Reading a minibinder's interface with YubB

The starting design is an 81-residue minibinder that lays its third helix across a bacterial YubB ferredoxin-like domain-containing protein, with its first helix alongside. All structures and binding outcomes here are predictions, with no affinity measurements behind them.

Target: MPNWCLNKLTVEHSDPAMVDRFEQTYNAGKTCNEFIPMPEHIGDEWFDWCVDNWGTKWDIGADIGTDKEERYGLKATRVGNQISCSFDSAWSPPIGLYEKLVELGYNVKASYFEPGMAFCGIYDNGFDNYIEYTNKDMIPVALWNEFDMEHFFSDDEIEA

Starting binder: MKLEDFKELLREARELARKGEVERIYELFREKAGEDPFEYFDVDPDDPEDVLEKIQMIYVYMKIRGRNVGGEGEDVFPFFR

This is the structural model for those sequences.
């Protein structure tokens, strides 16, 4: 089992067809592959390729990686030209996907939190504010609240 | 050690893990890197699948950390210190 990276992503595009495209592929669990297709016959190079190109080991989206249990409430939420979604990714956020989306004219804002390796951050339209934390005081309040991070710290760490 | 050299080291280590040749992985790290990245993680050396997973994890962690704390051509191996 990888350490799961928690993600919250909001994308927006002025072209409704691009919003449709993201929503459909996200709800189908094939988001990275839609925007950055894995080459046919990649063979044994697939792991390096996915990490180098998508930024994470596996694709992301609704119901991704689950064939035994549905992940309740993981479908994207659409309001107008904006889509919001939450997902888990293997070890790292899919920054490569975000960069491709920005290139295609999407406005992209994402937060990520990987408690196993103790990092978090905010990606905002090409700028990635990555934080490798050693204590709770290094974490912006907005991220702390967004991911309810208290639950990932011991009582001693909270009281320090 | 440069990022590209470290990537190749981890690729060689993954091949050895797929073959179950874990002792050779420790020798490879000692020879090429001068230290053992497994020192920072709990790894079961008697479980080649766990070893492979940890090597994959190290690759991903170095990639995201190298993206944000290192530049082109940076020596990435001492990142554990």
């Amino acid at each position: 089992m990888p350490n799961w990276c928690l993600n919250k992503l909001t994308v927006e595009h002025s072209d409704p067809a691009m919003v449709d495209r993201f929503e459909q592929t996200y709800n189908a669990g094939k988001t990275c592959n839609e925007f950055i297709p894995m080459p046919e016959h990649i063979g044994d190079e697939w792991f390096d390729w996915c990490v180098d190109n998508w930024g994470t080991k596996w694709d992301i989206g609704a119901d991704i990686g689950t064939d035994k249990e549905e992940r309740y409430g993981l479908k994207a939420t659409r309001v107008g030209n904006q889509i919001s979604c939450s997902f888990d990714s293997a070890w790292s956020p899919p920054i490569g996907l975000y960069e491709k989306l920005v290139e295609l004219g999407y406005n992209v804002k994402a937060s990520y939190f990987e408690p196993g390796m103790a990092f978090c951050g905010i990606y905002d339209n090409g700028f990635d504010n990555y934080i490798e934390y050693t204590n709770k005081d290094m974490i912006p309040v907005a991220l702390w609240n967004e991911f309810d991070m208290e639950h990932f710290f011991s009582d001693d760490e909270i009281e320090a | 050690m440069k990022l590209e050299d470290f990537k190749e080291l981890l690729r060689e280590a993954r091949e050895l893990a797929r073959k179950g040749e874990v002792e050779r992985i420790y020798e490879l790290f000692r020879e090429k890197a001068g230290e053992d990245p497994f020192e920072y993680f709990d790894v079961d050396p008697d479980d080649p699948e766990d070893v492979l997973e940890k090597i994959q994890m190290i690759y991903v962690y170095m990639k995201i950390r190298g993206r944000n704390v290192g530049g082109e051509g940076e020596d990435v191996f001492p990142f554990f210190r």

In the binder's third helix, Q56, M57, Y59 and V60 cover a hydrophobic patch formed by target F47, V51 and W91, while I64 rests on target P93, F119 and Y130. Around this core, binder K7, R11, R14, K63, R65 and R67 form salt bridges with acidic target residues. Each design is made from the baseline, the best design so far, and replacements are always in the binder.

Problem. What follows from Y to R at position 61, I to V at 64, R to Y at 65 and R to D at 67? Y61 touches target M117 and hydrogen-bonds to target E132, I64 sits in the core, and the arginines pair with target E132, E99 and D128.

Solution. The design is predicted to bind far worse, and no reliable complex emerges. Losing the salt bridges and placing an acid near target acids are plausible causes, though no replacement can be singled out.

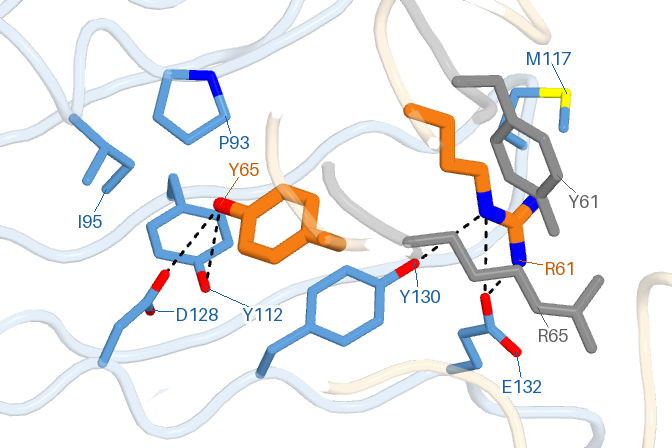
Y to R at 61 and R to Y at 65, with old side chains gray, new ones orange, and target residues including M117, Y130 and E132 blue. In every panel, a dashed line is a polar contact in that particular model; only those that persist from model to model count as bonds in the text.

Problem. How does the binder fare with L to F at position 9, M to R at 57, V to P at 76 and F to R at 80? Only M57 has a steady contact, with target W91.

Solution. It comes out behind in the prediction. R57 packs against target W91 and M117, but E53 loses its hydrogen bond to the target's M1 backbone, N68 leaves target Y130, and R67 trades target D128 for E132. A charge may suit this nonpolar spot poorly, or the other replacements may disturb the fold.

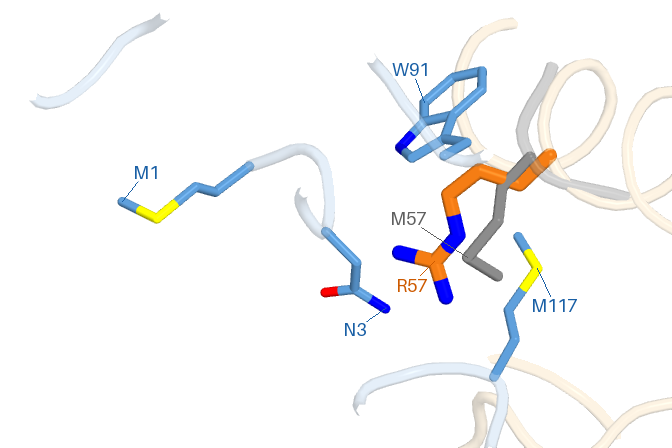
M to R at 57, beside target W91 and M117.

Problem. What about M to Q at position 57, V to A at 60 and N to S at 68? M57 touches target W91, V60 spans target F47, V51 and W91, and N68 meets target Y130.

Solution. This design is less likely to bind, by the model. Q57 and S68 keep their partners, but A60 reaches only target W91. Alanine is probably too small to cover the patch, although it is not tested alone.

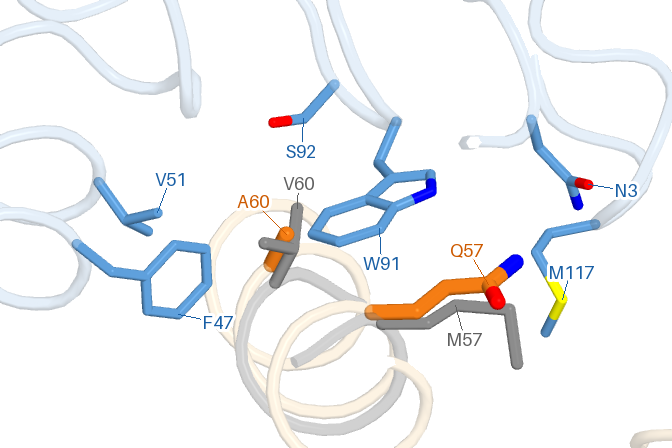
V to A at 60 and M to Q at 57, with target F47, V51 and W91.

Problem. Q56 lies against target F47 and W91 and hydrogen-bonds to target K57, while M57 also touches that tryptophan. What happens with Q to F at position 56 and M to W at 57?

Solution. The pair is predicted to be severely damaging, leaving the binder without a dependable placement. Neighboring large rings may crowd target W91, and phenylalanine cannot hydrogen-bond to the target's lysine.

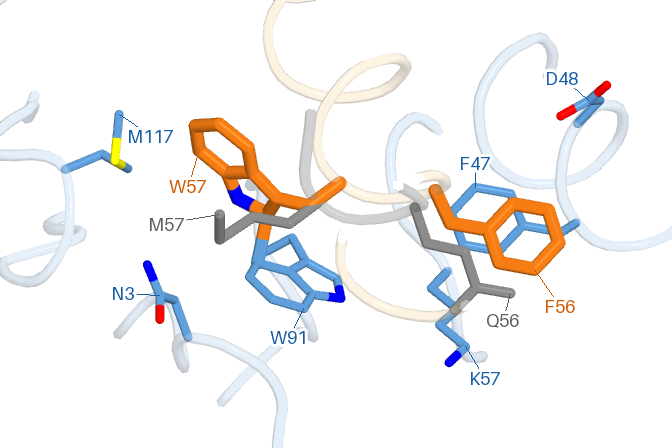
M to W at 57 and Q to F at 56, near target F47, K57 and W91.

Problem. Consider E to I at position 53, Y to N at 59 and K to R at 63. E53 hydrogen-bonds to the target's M1 backbone, Y59 covers target F47 and V51, and both Y59 and K63 engage target D52. Which way does this go?

Solution. It comes out far behind in the prediction, with no trustworthy arrangement to inspect. Isoleucine cannot make that side-chain hydrogen bond, and asparagine offers little hydrophobic surface, so either loss could contribute.

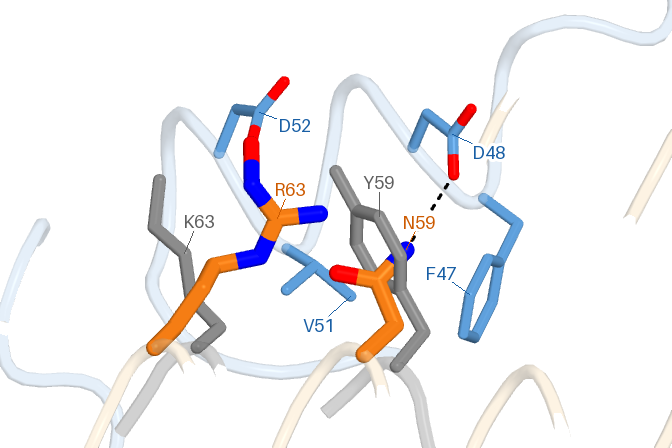
Y to N at 59 and K to R at 63, with target F47, V51 and D52.

Problem. What do Q to E at position 56 and I to L at 64 do? Q56 hydrogen-bonds to target K57, and I64 touches target P93, F119 and Y130.

Solution. They are predicted to be tolerated, leaving the design about level, so the start remains the baseline. E56 forms a salt bridge with target K57, L64 keeps the same partners, and Y61 moves its hydrogen bond from target E132 to N3. Similar side-chain sizes probably preserve the fit.

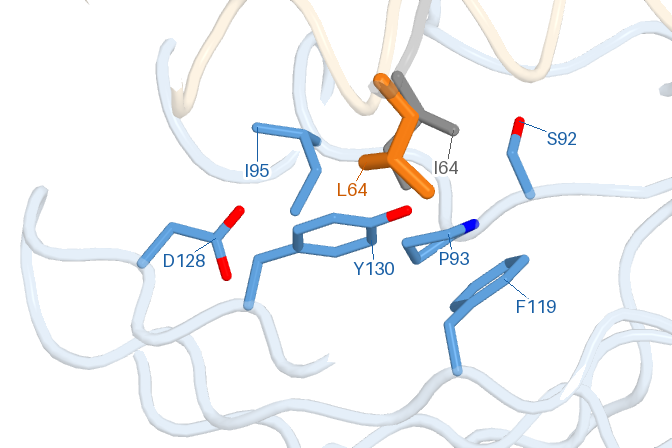
I to L at 64, among target P93, F119 and Y130.

Problem. Y61 touches target M117 and hydrogen-bonds to target E132, and N68 rests on target Y130. What comes of Y to F at position 61 and N to Q at 68?

Solution. Predicted binding is about the same, and the baseline stays. F61 packs against target M117, F119 and E132, and Q68 adds a hydrogen bond to target D128. These gains may offset the hydrogen bonds lost by binder positions 61 and 56.

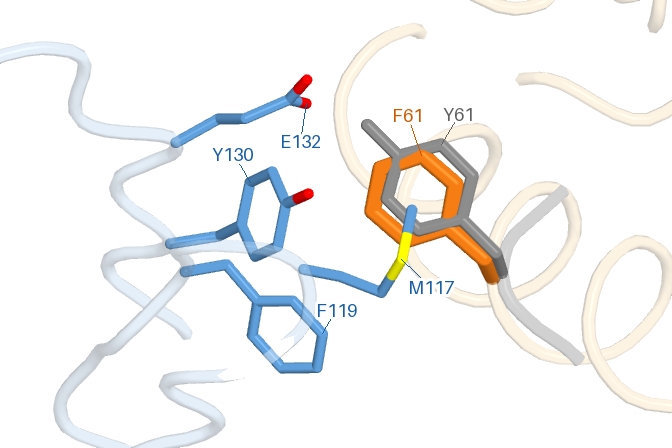
Y to F at 61, with target M117, F119 and E132.

Problem. Take K to R at position 7, Q to F at 56, M to F at 57 and Y to W at 59. K7 pairs with target D52, and the others cover the patch around target F47 and W91. What is the result?

Solution. The design is much less likely to bind, by the model, and its position on the target is uncertain. The added bulk may be more than this patch accommodates.

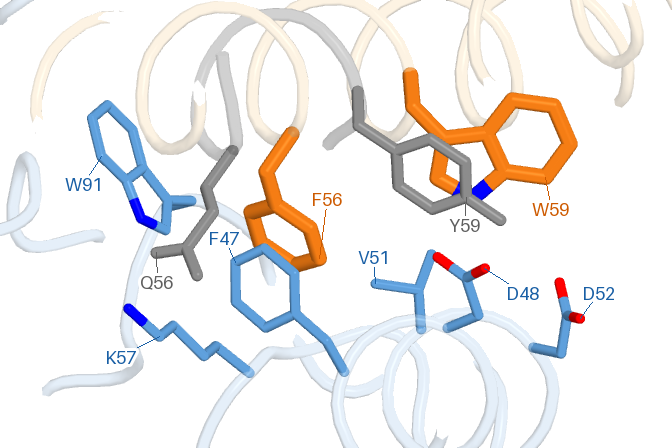
Y to W at 59 and Q to F at 56, near target F47, V51 and W91.

Problem. What about F to L at position 41 and Y to F at 59? F41 reaches target M117 from a loop, while Y59 covers target F47 and V51 and hydrogen-bonds to target D52.

Solution. This design is predicted to bind worse. F59 retains the packing but loses the hydrogen bond, and L41 makes no lasting contact. Either loss could be responsible.

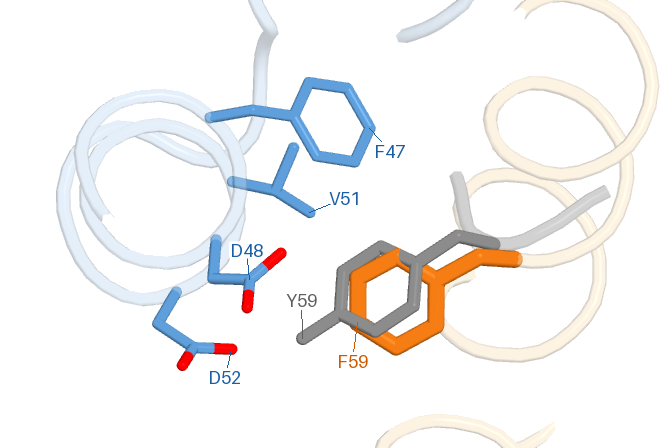
Y to F at 59, beside target F47, V51 and D52.

Problem. How do R to Y at position 14, Q to L at 56, V to Q at 60 and Y to M at 61 play out? R14 pairs with target D48, Q56 and Y61 hydrogen-bond to target K57 and E132 respectively, and V60 sits on the hydrophobic patch.

Solution. Together they are predicted to be highly damaging, and no convincing complex forms. Giving up polar partners while putting an amide into the nonpolar center is a likely explanation.

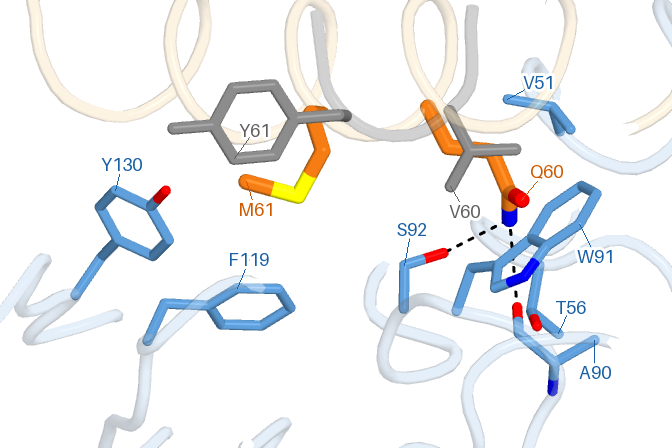
V to Q at 60 and Y to M at 61, with target V51, W91 and F119.

Problem. Now take Y to F at position 61, I to V at 64, R to V at 65 and R to W at 67. Y61 and R65 engage target E132, I64 touches target P93, F119 and Y130, and R67 pairs with target E99 and D128. Where does this land?

Solution. It comes out behind in the prediction. F61 and W67 touch target M117 and V65 meets target Y130, but the arginines' salt bridges vanish and V64 reaches only target F119. The new packing apparently does not cover those losses.

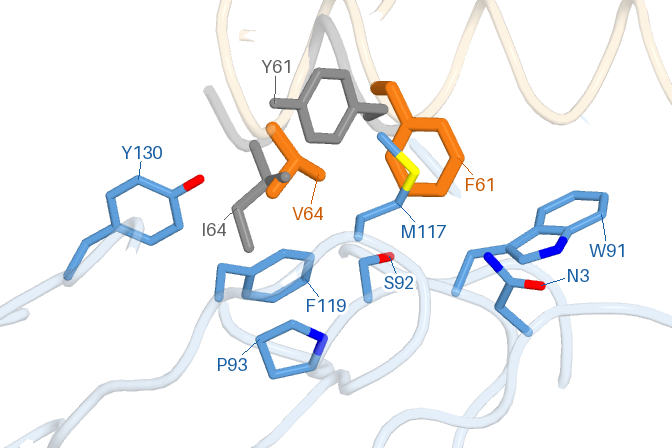
Y to F at 61 and I to V at 64, near target P93, M117 and F119.

Problem. What if Q to E at position 56 and I to L at 64 come with N to V at 68? Q56 hydrogen-bonds to target K57, and both I64 and N68 touch target Y130.

Solution. This design is predicted to bind better and becomes the baseline. E56 pairs with target K57, L64 additionally reaches target S92, and V68 packs against target D128 and Y130. R67 exchanges its salt bridge with target D128 for a hydrogen bond to the target's D52 backbone. Since the first two replacements were neutral together, V68 appears to tip the balance in this setting, perhaps through closer nonpolar packing.

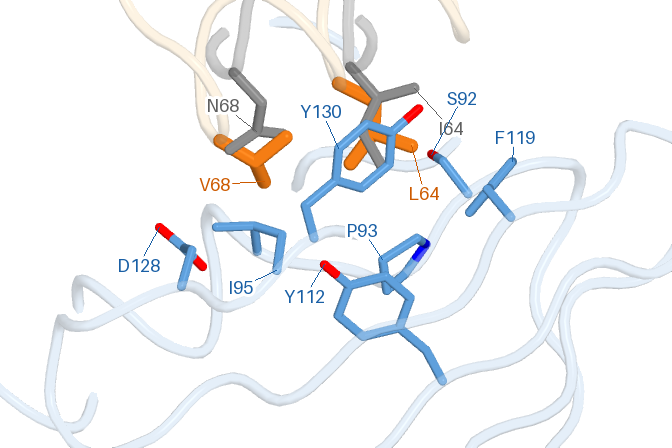
I to L at 64 and N to V at 68, with target S92, P93, D128 and Y130.

Problem. I58 has no steady target contact, while L64 touches target S92, P93, F119 and Y130. What do I to L at position 58 and L to Q at 64 bring?

Solution. The design is less likely to bind, by the model. Q64 keeps only target Y130, and binder R67, V68 and V69 also lose contacts. Position 64 probably needs a hydrophobic side chain, though an effect from 58 cannot be excluded.

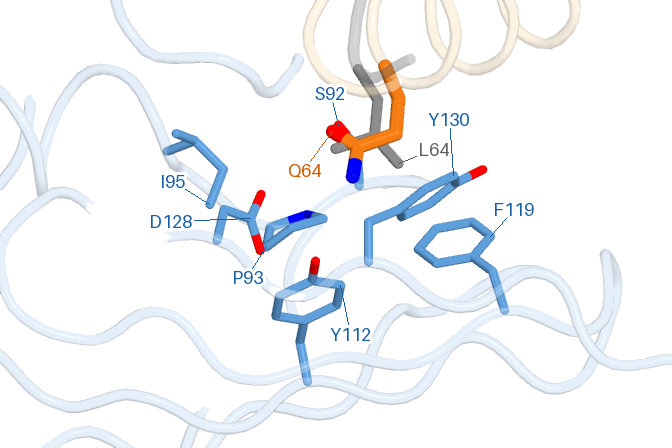
L to Q at 64, among target S92, P93, F119 and Y130.

Problem. Consider R to H at position 11, E to I at 53, E to Y at 56 and K to N at 63. R11 only grazes target D48, E53 meets target M1 and W91, and E56 and K63 pair with target K57 and D52 respectively. What follows?

Solution. It is predicted to bind far worse, with no credible docking. Removing several polar anchors at once is the likely cause.

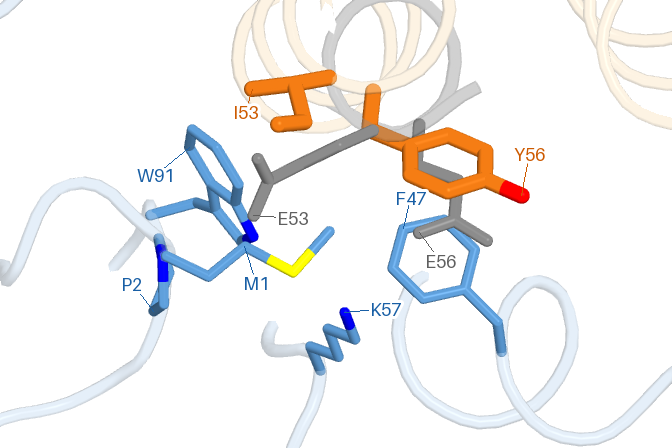
E to Y at 56 and E to I at 53, near target M1, K57 and W91.

Problem. What about L to I at position 3 and R to K at 18? L3 makes no consistent target contact, and in this baseline R18 forms a salt bridge with target D44.

Solution. The design comes out ahead in the prediction, and both replacements join the baseline. K18 keeps the salt bridge, I3 remains uninvolved, and binder E15 approaches the like-charged target D44. These contacts do not explain the gain.

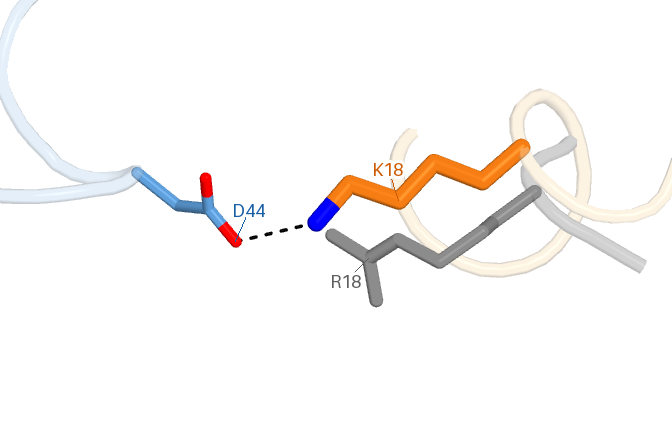
R to K at 18, beside target D44.

Problem. What happens with I to M at position 25, G to V at 66, F to L at 77 and P to S at 78? None of the old residues steadily touches the target.

Solution. The set is predicted to be advantageous and is carried forward. The new residues make no steady target contacts either, but in the binder's fourth helix F79 now meets target F119 and E132, and F80 meets target M117. Meanwhile, K7 and R11 lose contacts with target D48, as V68 does with target D128. Internal repacking may bring the fourth helix closer, but no single replacement can take the credit.

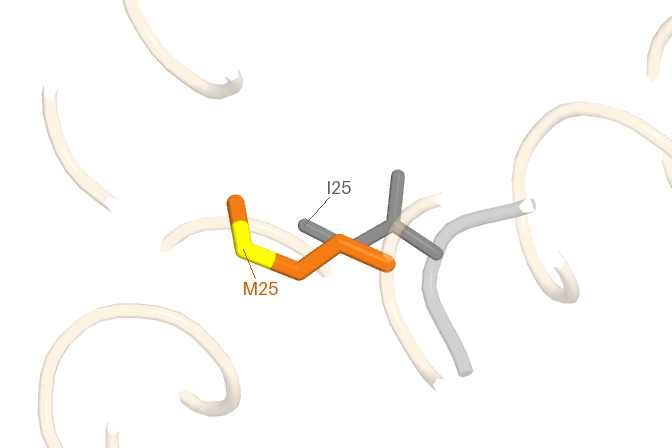
I to M at 25, with no target residue near enough to draw.

This last design is the best overall and is predicted to bind far better than the start. It carries I3, K18, M25, E56, L64, V66, V68, L77 and S78.

Final binder: MKIEDFKELLREARELAKKGEVERMYELFREKAGEDPFEYFDVDPDDPEDVLEKIEMIYVYMKLRVRVVGGEGEDVLSFFR

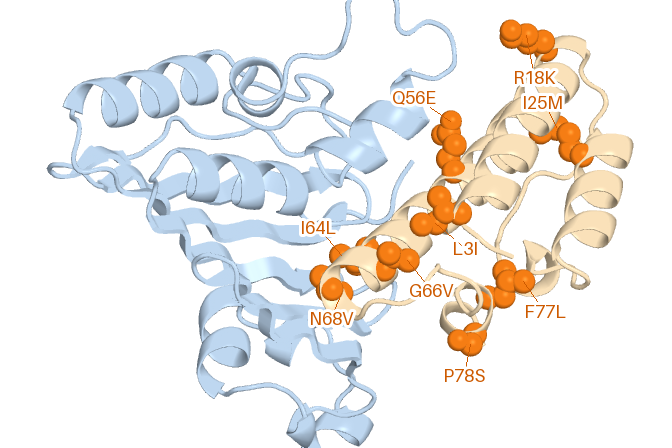
The final complex, with the target pale blue, the binder pale orange and side chains that differ from the start as orange spheres.

The predictions favor a closely fitted hydrophobic face on the binder's third helix: methionine at 57, tyrosine at 59 and valine at 60 over target F47, V51 and W91, an aromatic ring at 61, and leucine or isoleucine at 64. Valine at 68 helps alongside E56 and L64, and binder F79 and F80 extend the face over target M117 and F119.

Around that face, they favor polar partners: E53 for the target's M1 backbone, glutamate or glutamine at 56 for target K57, and basic residues at 7, 14, 18, 63, 65 and 67 for the target's acids. They disfavor designs that put large rings at 56 and 57, shrink 60 or 64 or make them polar, or strip away the surrounding salt bridges and hydrogen bonds. Because the replacements come in groups, these preferences are firmer as a pattern than at any one position.